The target is small ribosomal subunit protein bS6.

Target sequence: MALRNYEVTYILDPTLGDDAVEGLKEKFSQNVSSAGGEIQDIKSWGKRRLAYELNGRLEGIYVTMRFDSDTGTAAELRRIMGLSDEVMRSMFVRTN

Starting binder sequence: DEVEEVIEEAESNPYALAIVVKAKEKGNISLETFGLLLDMLGVDVSKLKSDEEYYEVFRIVYRRGKEIVEENGEDIEVEITK

Predicted starting complex, target first:
């Protein structure tokens, strides 16, 4: 199973408390690692002003996670994030 | 000129330009999505105040990004959700 290099930046609802944010970061990283992927880095940017309003919000909590996984694992994570009300947007980039 | 400053910042990172091109080729992106994409790539877009300014930045960034992608053949895929 070939591993690909992925980076996802996701924007969370700014009203989330720190514990909720950490729980989501752990949930998403576990989706990757439990499927055989490898987490390379998780970078929290904190709350940032948005370029455009999202879901009635002018701010969002930015997180970037770099990971290696097969394409199926990345697709499933994208699906899970899309179903998560807390995730306002995500951008997946594959570089290999 | 605020537009020119944003363009210069985006052009200083050819990787960001390639990502913009690949995102557009994947499907239609709104000016909202374009602004978010630049923001997620670290380009300061807070100076842009109107859809017209965002569109002008997009037009130039996309054109120059296409030149880079055609010259270098980047193997990048981008997916934007929601």
């Amino acid at each position: 199973m070939a591993l690909r290099n992925y980076e996802v930046t996701y924007i969370l609802d700014p009203t989330l408390g720190d514990d909720a944010v950490e729980g989501l970061k752990e949930k998403f990283s576990q989706n990757v690692s439990s499927a055989g992927g490898e987490i390379q880095d998780i970078k929290s940017w904190g709350k940032r002003r948005l370029a455009y309003e999202l879901n009635g919000r002018l701010e969002g909590i930015y997180v970037t996670m770099r990971f290696d996984s097969d394409t199926g694992t990345a697709a499933e994570l994208r699906r899970i994030m899309g179903l998560s009300d807390e995730v306002m947007r995500s951008m997946f980039v594959r570089t290999n | 000129d605020e537009v020119e400053e944003v363009i210069e910042e985006a052009e200083s990172n050819p990787y960001a330009l390639a990502i913009v091109v690949k995102a557009k080729e994947k499907g239609n992106i709104s000016l909202e999505t374009f602004g978010l994409l630049l923001d997620m790539l670290g380009v300061d877009v807070s100076k842009l105040k109107s859809d017209e300014e965002y569109y002008e930045v997009f037009r130039i960034v996309y054109r120059r990004g296409k030149e880079i992608v055609e010259e270098n053949g980047e193997d990048i895929e981008v997916e934007i959700t929601k």

However plausible they look, all the structures and binding effects here are only predictions.

Is predicted binding preserved, improved or reduced with valine in place of the binder's Asp39 and arginine in place of its Tyr54? Asp39 forms a salt bridge with the target's Arg48 and a hydrogen bond with its Tyr62, while Tyr54 rests against target Tyr52.

Preserved, roughly, so the starting design remains the parent sequence. Val39 meets the target's Leu50, Ala51 and Tyr62, and Arg54 finds no lasting partner. New nonpolar contact may offset the lost interactions.

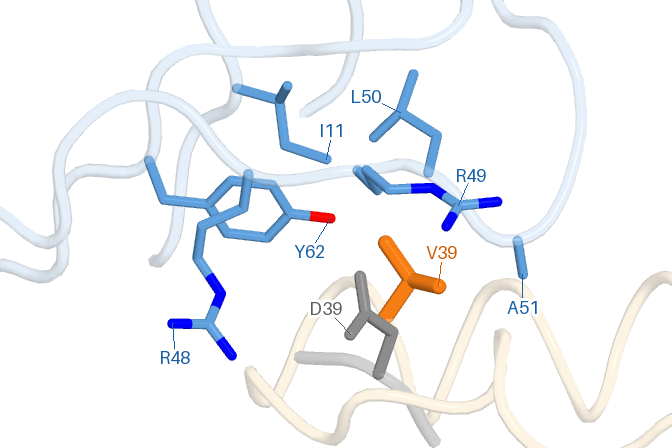
Valine in place of Asp39 near target Arg48, Leu50, Ala51 and Tyr62, with the old side chain gray, the new one orange and target residues blue. Throughout, dashed lines are the polar contacts of just the one model drawn; the text counts only contacts that most of the models share.

Does the model suggest that aspartate in place of Ile19, with glycine in place of Glu77, helps or harms binding? Ile19 touches the target's Val93, and Glu77 holds its Arg94 through a backbone hydrogen bond and a salt bridge.

It harms it greatly, and the candidate is dropped. No reliable complex emerges. A charge beside valine or a flexible glycine in a strand could each be responsible.

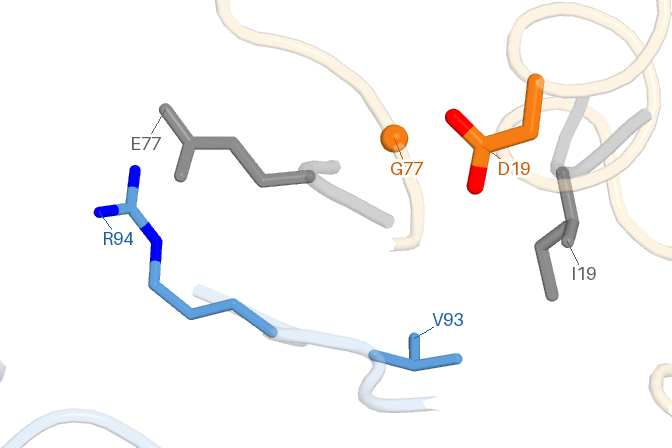
Glycine in place of Glu77 and aspartate in place of Ile19, with target Val93 and Arg94.

Is modelled binding better or worse with aspartate in place of Glu32 and glutamine in place of Lys82? Glu32 lies against the target's Tyr52, and Lys82 hydrogen-bonds to the backbone of its Gly82, Ser84 and Val87.

Worse, so the parent sequence stays. The binder's placement becomes uncertain. Neutral glutamine may suit those backbone carbonyls less than lysine does, or aspartate may fall short of the tyrosine.

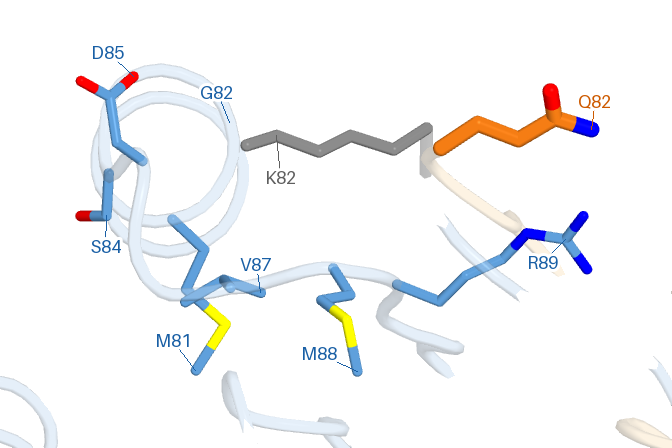
Glutamine in place of Lys82, near target Gly82, Ser84, Val87 and Arg89.

Do isoleucine in place of Leu37 and aspartate in place of Glu77 preserve, improve or reduce predicted binding? Leu37 touches the target's Met91, and Glu77 pairs with its Arg94.

They improve it, and both are carried forward. Ile37 still meets Met91, while Asp77 keeps the backbone bond but loses the salt bridge, which therefore seems dispensable. Binder Asp39 gains contact with target Ala51, but the contacts do not clearly explain the improvement.

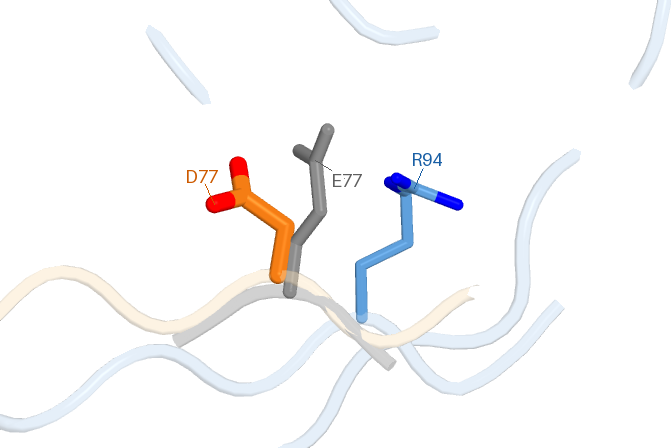
Aspartate in place of Glu77, beside target Arg94.

Would valine in place of Ile76 and serine in place of Thr81 be expected to help or harm binding? Ile76 only grazes the target's Val93, Arg94 and Thr95. Thr81 touches its Arg78 and hydrogen-bonds to its Ser90.

They help, and both join the parent sequence. Val76 stays peripheral, and Ser81 keeps the backbone bond to Ser90 while forming a hydrogen bond to Arg78. Binder Leu36 shifts its contact from target Leu54 to Arg89. The gain cannot be assigned to either edit alone.

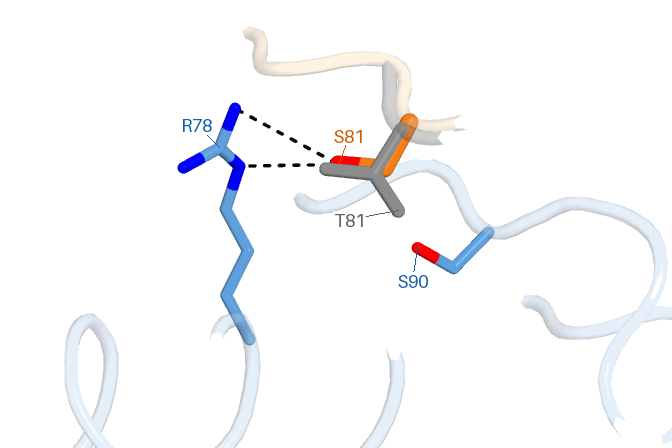
Serine in place of Thr81, with target Arg78 and Ser90.

Do serine in place of Val76 and arginine in place of Lys82 leave predicted binding better or worse? Val76 brushes the target's Val93 and Arg94, and Lys82 bonds to the backbone of its Gly82 and Ser84.

Far worse, and neither is kept. The model cannot place the binder with confidence. Arginine preserves the charge but may fit poorly where lysine's compact tip sits, although the loss of nonpolar valine could matter too.

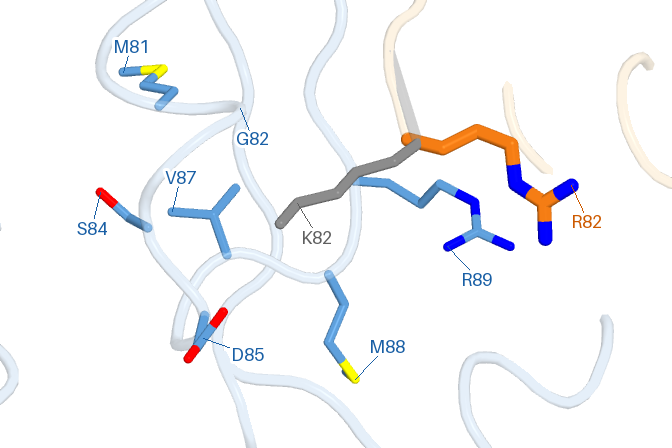
Arginine in place of Lys82, near target Gly82, Ser84 and Arg89.

With aspartate in place of Leu36, which leans on the target's Arg89, is computed binding preserved, improved or reduced?

Improved, and this candidate becomes the parent sequence. Asp36 makes a salt bridge with Arg89, and the binder's Met40 and Ile80 now touch that arginine too, though Ser81 loses its bond to target Arg78. This edit stands alone, so it earns the credit, but the benefit may come from the surrounding packing as much as from the charge.

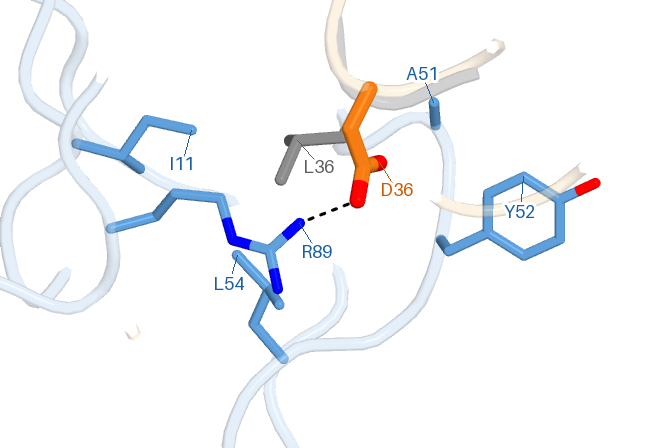
Aspartate in place of Leu36, with target Tyr52, Leu54 and Arg89.

Are tyrosine in place of Glu32 and tryptophan in place of Asp39 predicted to help or harm binding? Glu32 contacts the target's Tyr52, and Asp39 engages its Arg48, Ala51 and Tyr62.

They harm it badly and are discarded. Tyr32 hardly reaches Tyr52. Trp39 hydrogen-bonds to Tyr62 and the backbone of target Arg49, but the salt bridge and Ala51 contact disappear. Since valine was tolerated here without that bridge, bulk at one or both positions is the likelier problem.

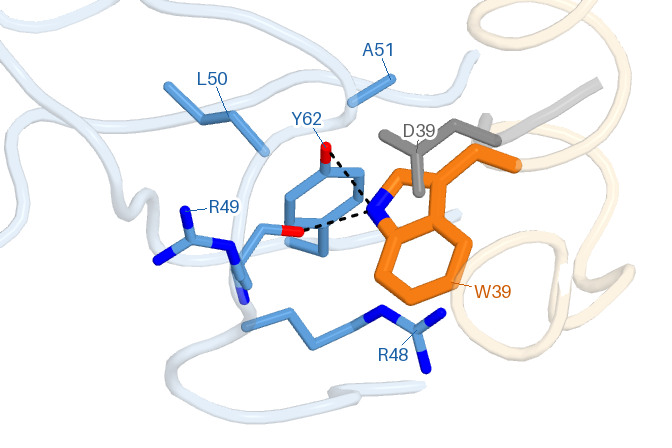
Tryptophan in place of Asp39, near target Arg48, Arg49, Ala51 and Tyr62.

Should we expect better or worse binding from alanine in place of Gly35 and arginine in place of Leu41? Gly35 skims the target's Ala51, and Leu41 sits against its Met91.

Better, and both edits are kept. Ala35 reaches target Tyr52, and its methyl group may also steady the binder's helix. Arg41 retains the Met91 contact and adds a salt bridge to target Glu7, as suits a long hydrocarbon stem with a charged tip. Either or both could account for the gain.

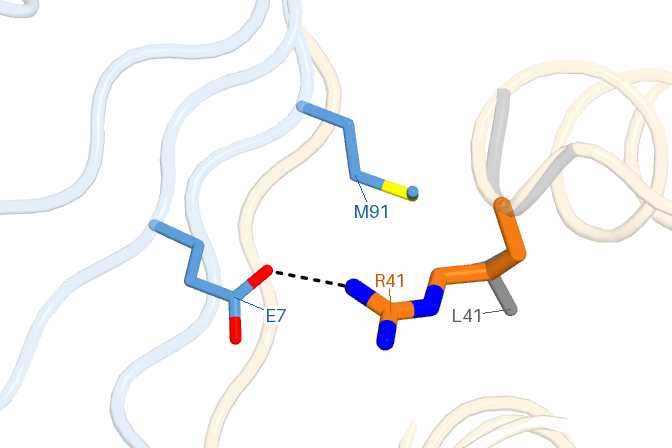
Arginine in place of Leu41, with target Glu7 and Met91.

Is modelled binding preserved, improved or reduced on returning to leucine in place of Asp36 and threonine in place of Ser81? Asp36 pairs with the target's Arg89, and Ser81 bonds to the backbone of its Ser90.

Preserved, more or less, and the parent sequence stands. Leu36 lies against Arg89, while Thr81 touches target Arg78 and adds a hydrogen bond to Ser90. These contacts may compensate for the salt bridge, or the earlier gains may depend on the surrounding sequence.

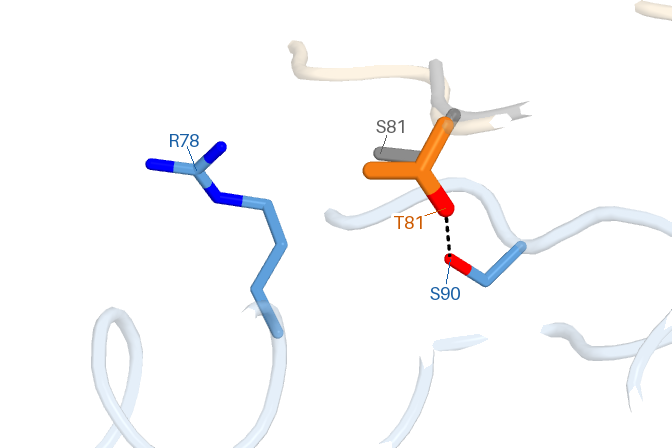
Threonine in place of Ser81, with target Arg78 and Ser90.

In the prediction, do lysine in place of Asp36 and glutamine in place of Glu79 help or harm binding? Asp36 has its bridge to the target's Arg89, while Glu79 touches its Arg78 and bonds to the backbone of its Phe92.

Neither, really, so they are not adopted. Gln79 keeps the same contacts. Lys36 brings a like charge near Arg89 yet still rests against it, suggesting that opposite charge is not essential there.

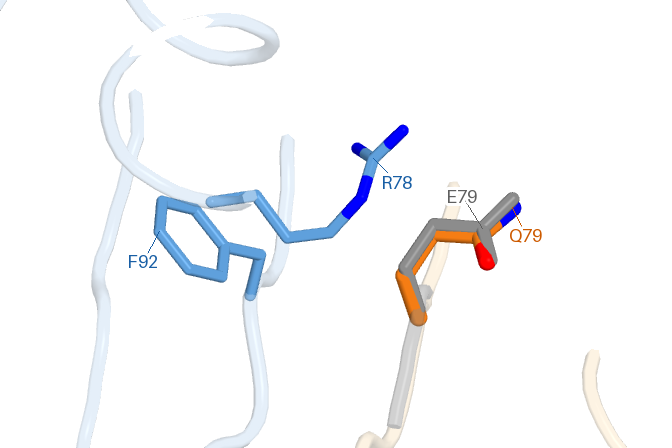
Glutamine in place of Glu79, with target Arg78 and Phe92.

Is binding predicted to be better or worse with valine in place of Tyr15 and leucine in place of Asp77? Tyr15 touches the target's Thr95, and Asp77 lies along its Arg94.

Much worse, leaving the parent sequence unchanged. Leu77 keeps the backbone bond and contact with Arg94, but Val15 has no stable contact, and binder Ile37 loses target Met91. Lost packing may be the cause, though leucine also removes an acid from beside an arginine.

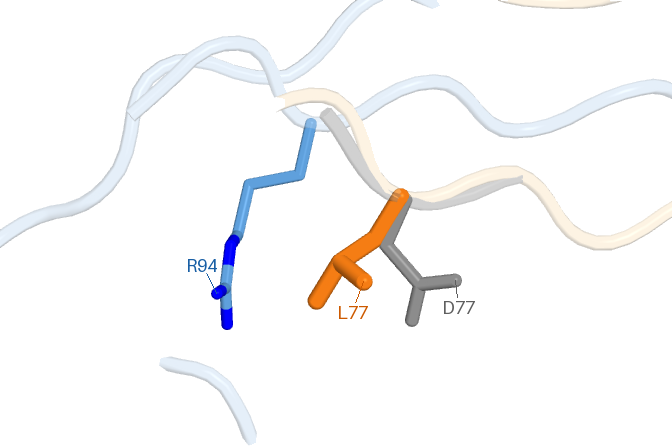
Leucine in place of Asp77, beside target Arg94.

Do proline in place of Asp39 and methionine in place of Glu79 preserve, improve or reduce computed binding? Asp39 meets the target's Arg48, Ala51 and Tyr62, and Glu79 its Arg78 and Phe92.

They reduce it sharply and are set aside. No dependable binding arrangement appears. Proline lacks the backbone hydrogen a helix needs and may distort this one, but a contribution from methionine cannot be excluded.

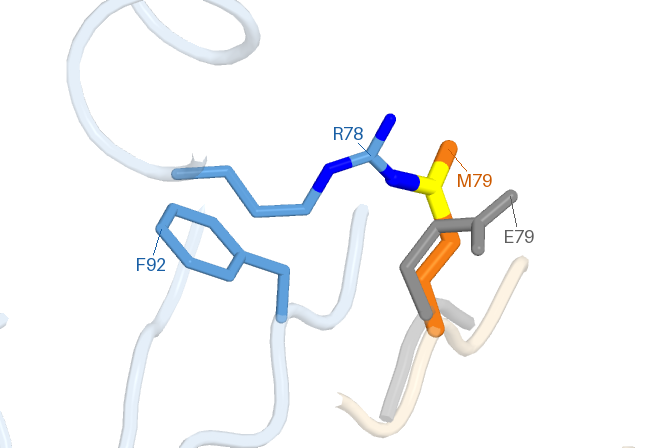
Methionine in place of Glu79, with target Arg78 and Phe92.

Does valine in place of Ile37, which contacts the target's Met91, help or harm predicted binding?

It harms it, so isoleucine stays. Val37 still touches Met91, but with one carbon fewer it probably fills the space less completely. Keeping a contact does not guarantee an equally good fit.

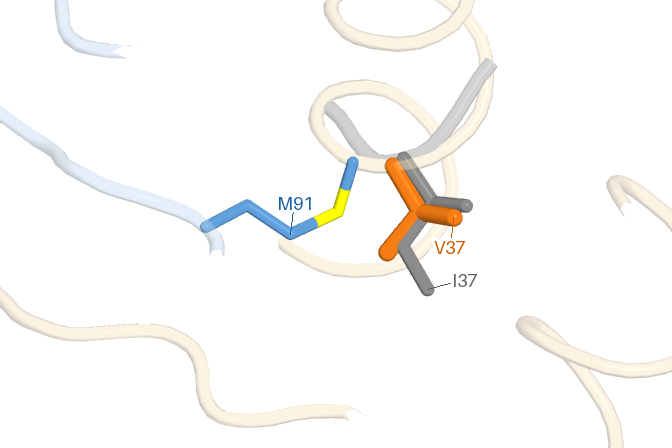
Valine in place of Ile37, beside target Met91.

Do glutamate in place of Asp36 and glutamate in place of Tyr55 leave modelled binding better or worse? Asp36 pairs with the target's Arg89, while Tyr55 has no regular partner on the target.

Better, and both enter the parent sequence. Glu36 keeps the salt bridge, Glu55 stays clear of the target, and binder Lys82 loses contact with target Val87 and Met88. Glutamate's longer reach or greater liking for helices may help, but the contacts leave the gain unexplained.

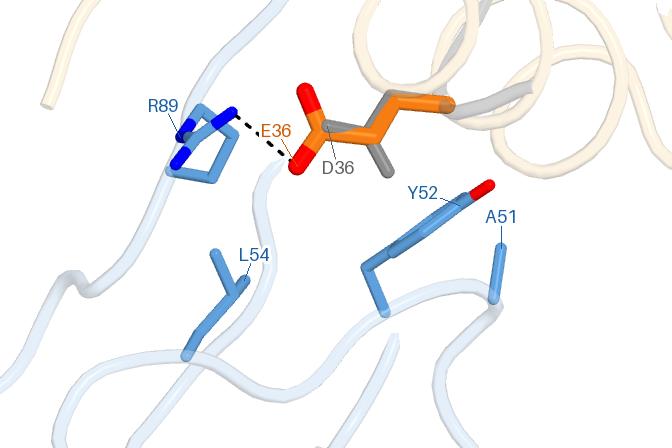
Glutamate in place of Asp36, with target Tyr52, Leu54 and Arg89.

Is predicted binding preserved, improved or reduced with valine in place of Glu36 and glutamine in place of Glu79? Glu36 bridges to the target's Arg89, and Glu79 meets its Arg78 and Phe92.

Reduced, and the candidate is dropped. Val36 touches Arg89 without a salt bridge, and Gln79 preserves its contacts. Because glutamine was tolerated earlier, suspicion falls on valine, which is uncharged and less suited to helices than leucine or lysine.

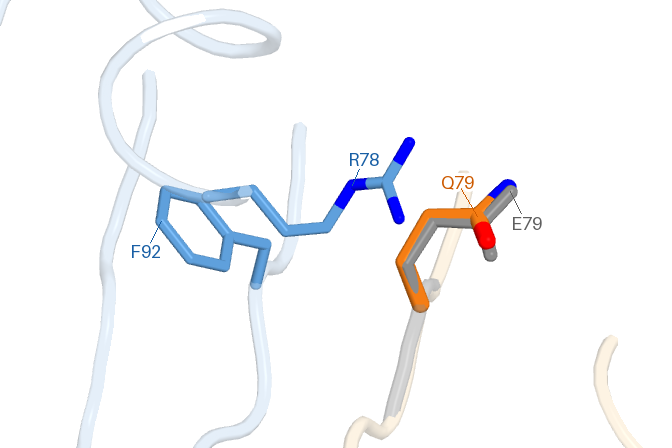
Glutamine in place of Glu79, beside target Arg78 and Phe92.

The best design is therefore the one that gained Glu36 and Glu55, also carrying Ala35, Ile37, Arg41, Val76, Asp77 and Ser81. It is predicted to bind far better than the start, with a confidently modelled interface.

Final binder sequence: DEVEEVIEEAESNPYALAIVVKAKEKGNISLETFAEILDMRGVDVSKLKSDEEYEEVFRIVYRRGKEIVEENGEDVDVEISK

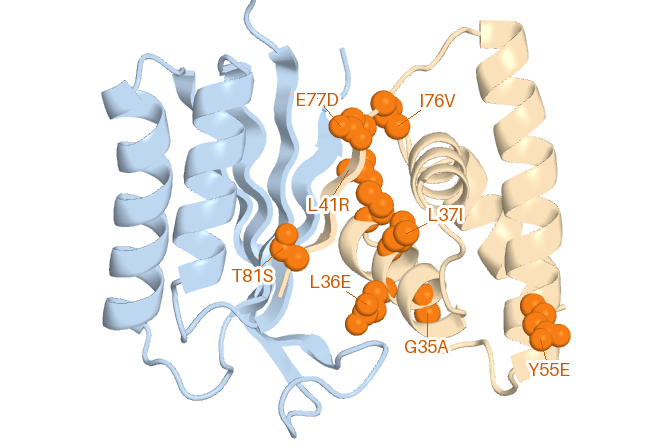
The final complex, with the target pale blue, the binder pale orange and side chains that differ from the start as orange spheres.

For this target, the predictions favor a binder strand whose positions 77, 79 and 81 make backbone bonds to the target's Arg94, Phe92 and Ser90. Aspartate suits 77, glutamate or glutamine 79, and serine or threonine 81. They also favor nonpolar cover for target Met91, supplied by the binder's Ile37, Met40, Val78 and Ile80, with its Ile19 and Tyr15 against target Val93 and Thr95.

Along the binder's helix, the preferred combination has glutamate at 32 and alanine at 35 beside target Tyr52, an acid at 36 near target Arg89 (helpful but replaceable), a modest side chain at 39 beside target Tyr62, and arginine at 41 reaching target Glu7.

The clearest thing to avoid is shrinking Ile37 to valine. Paired edits also argue, less directly, against valine at 36, large rings at 32 and 39, proline in the helix, glycine in the strand, and disturbing Tyr15 or Ile19. Replacing Lys82 looks risky too, although it holds no steady contact in the final model.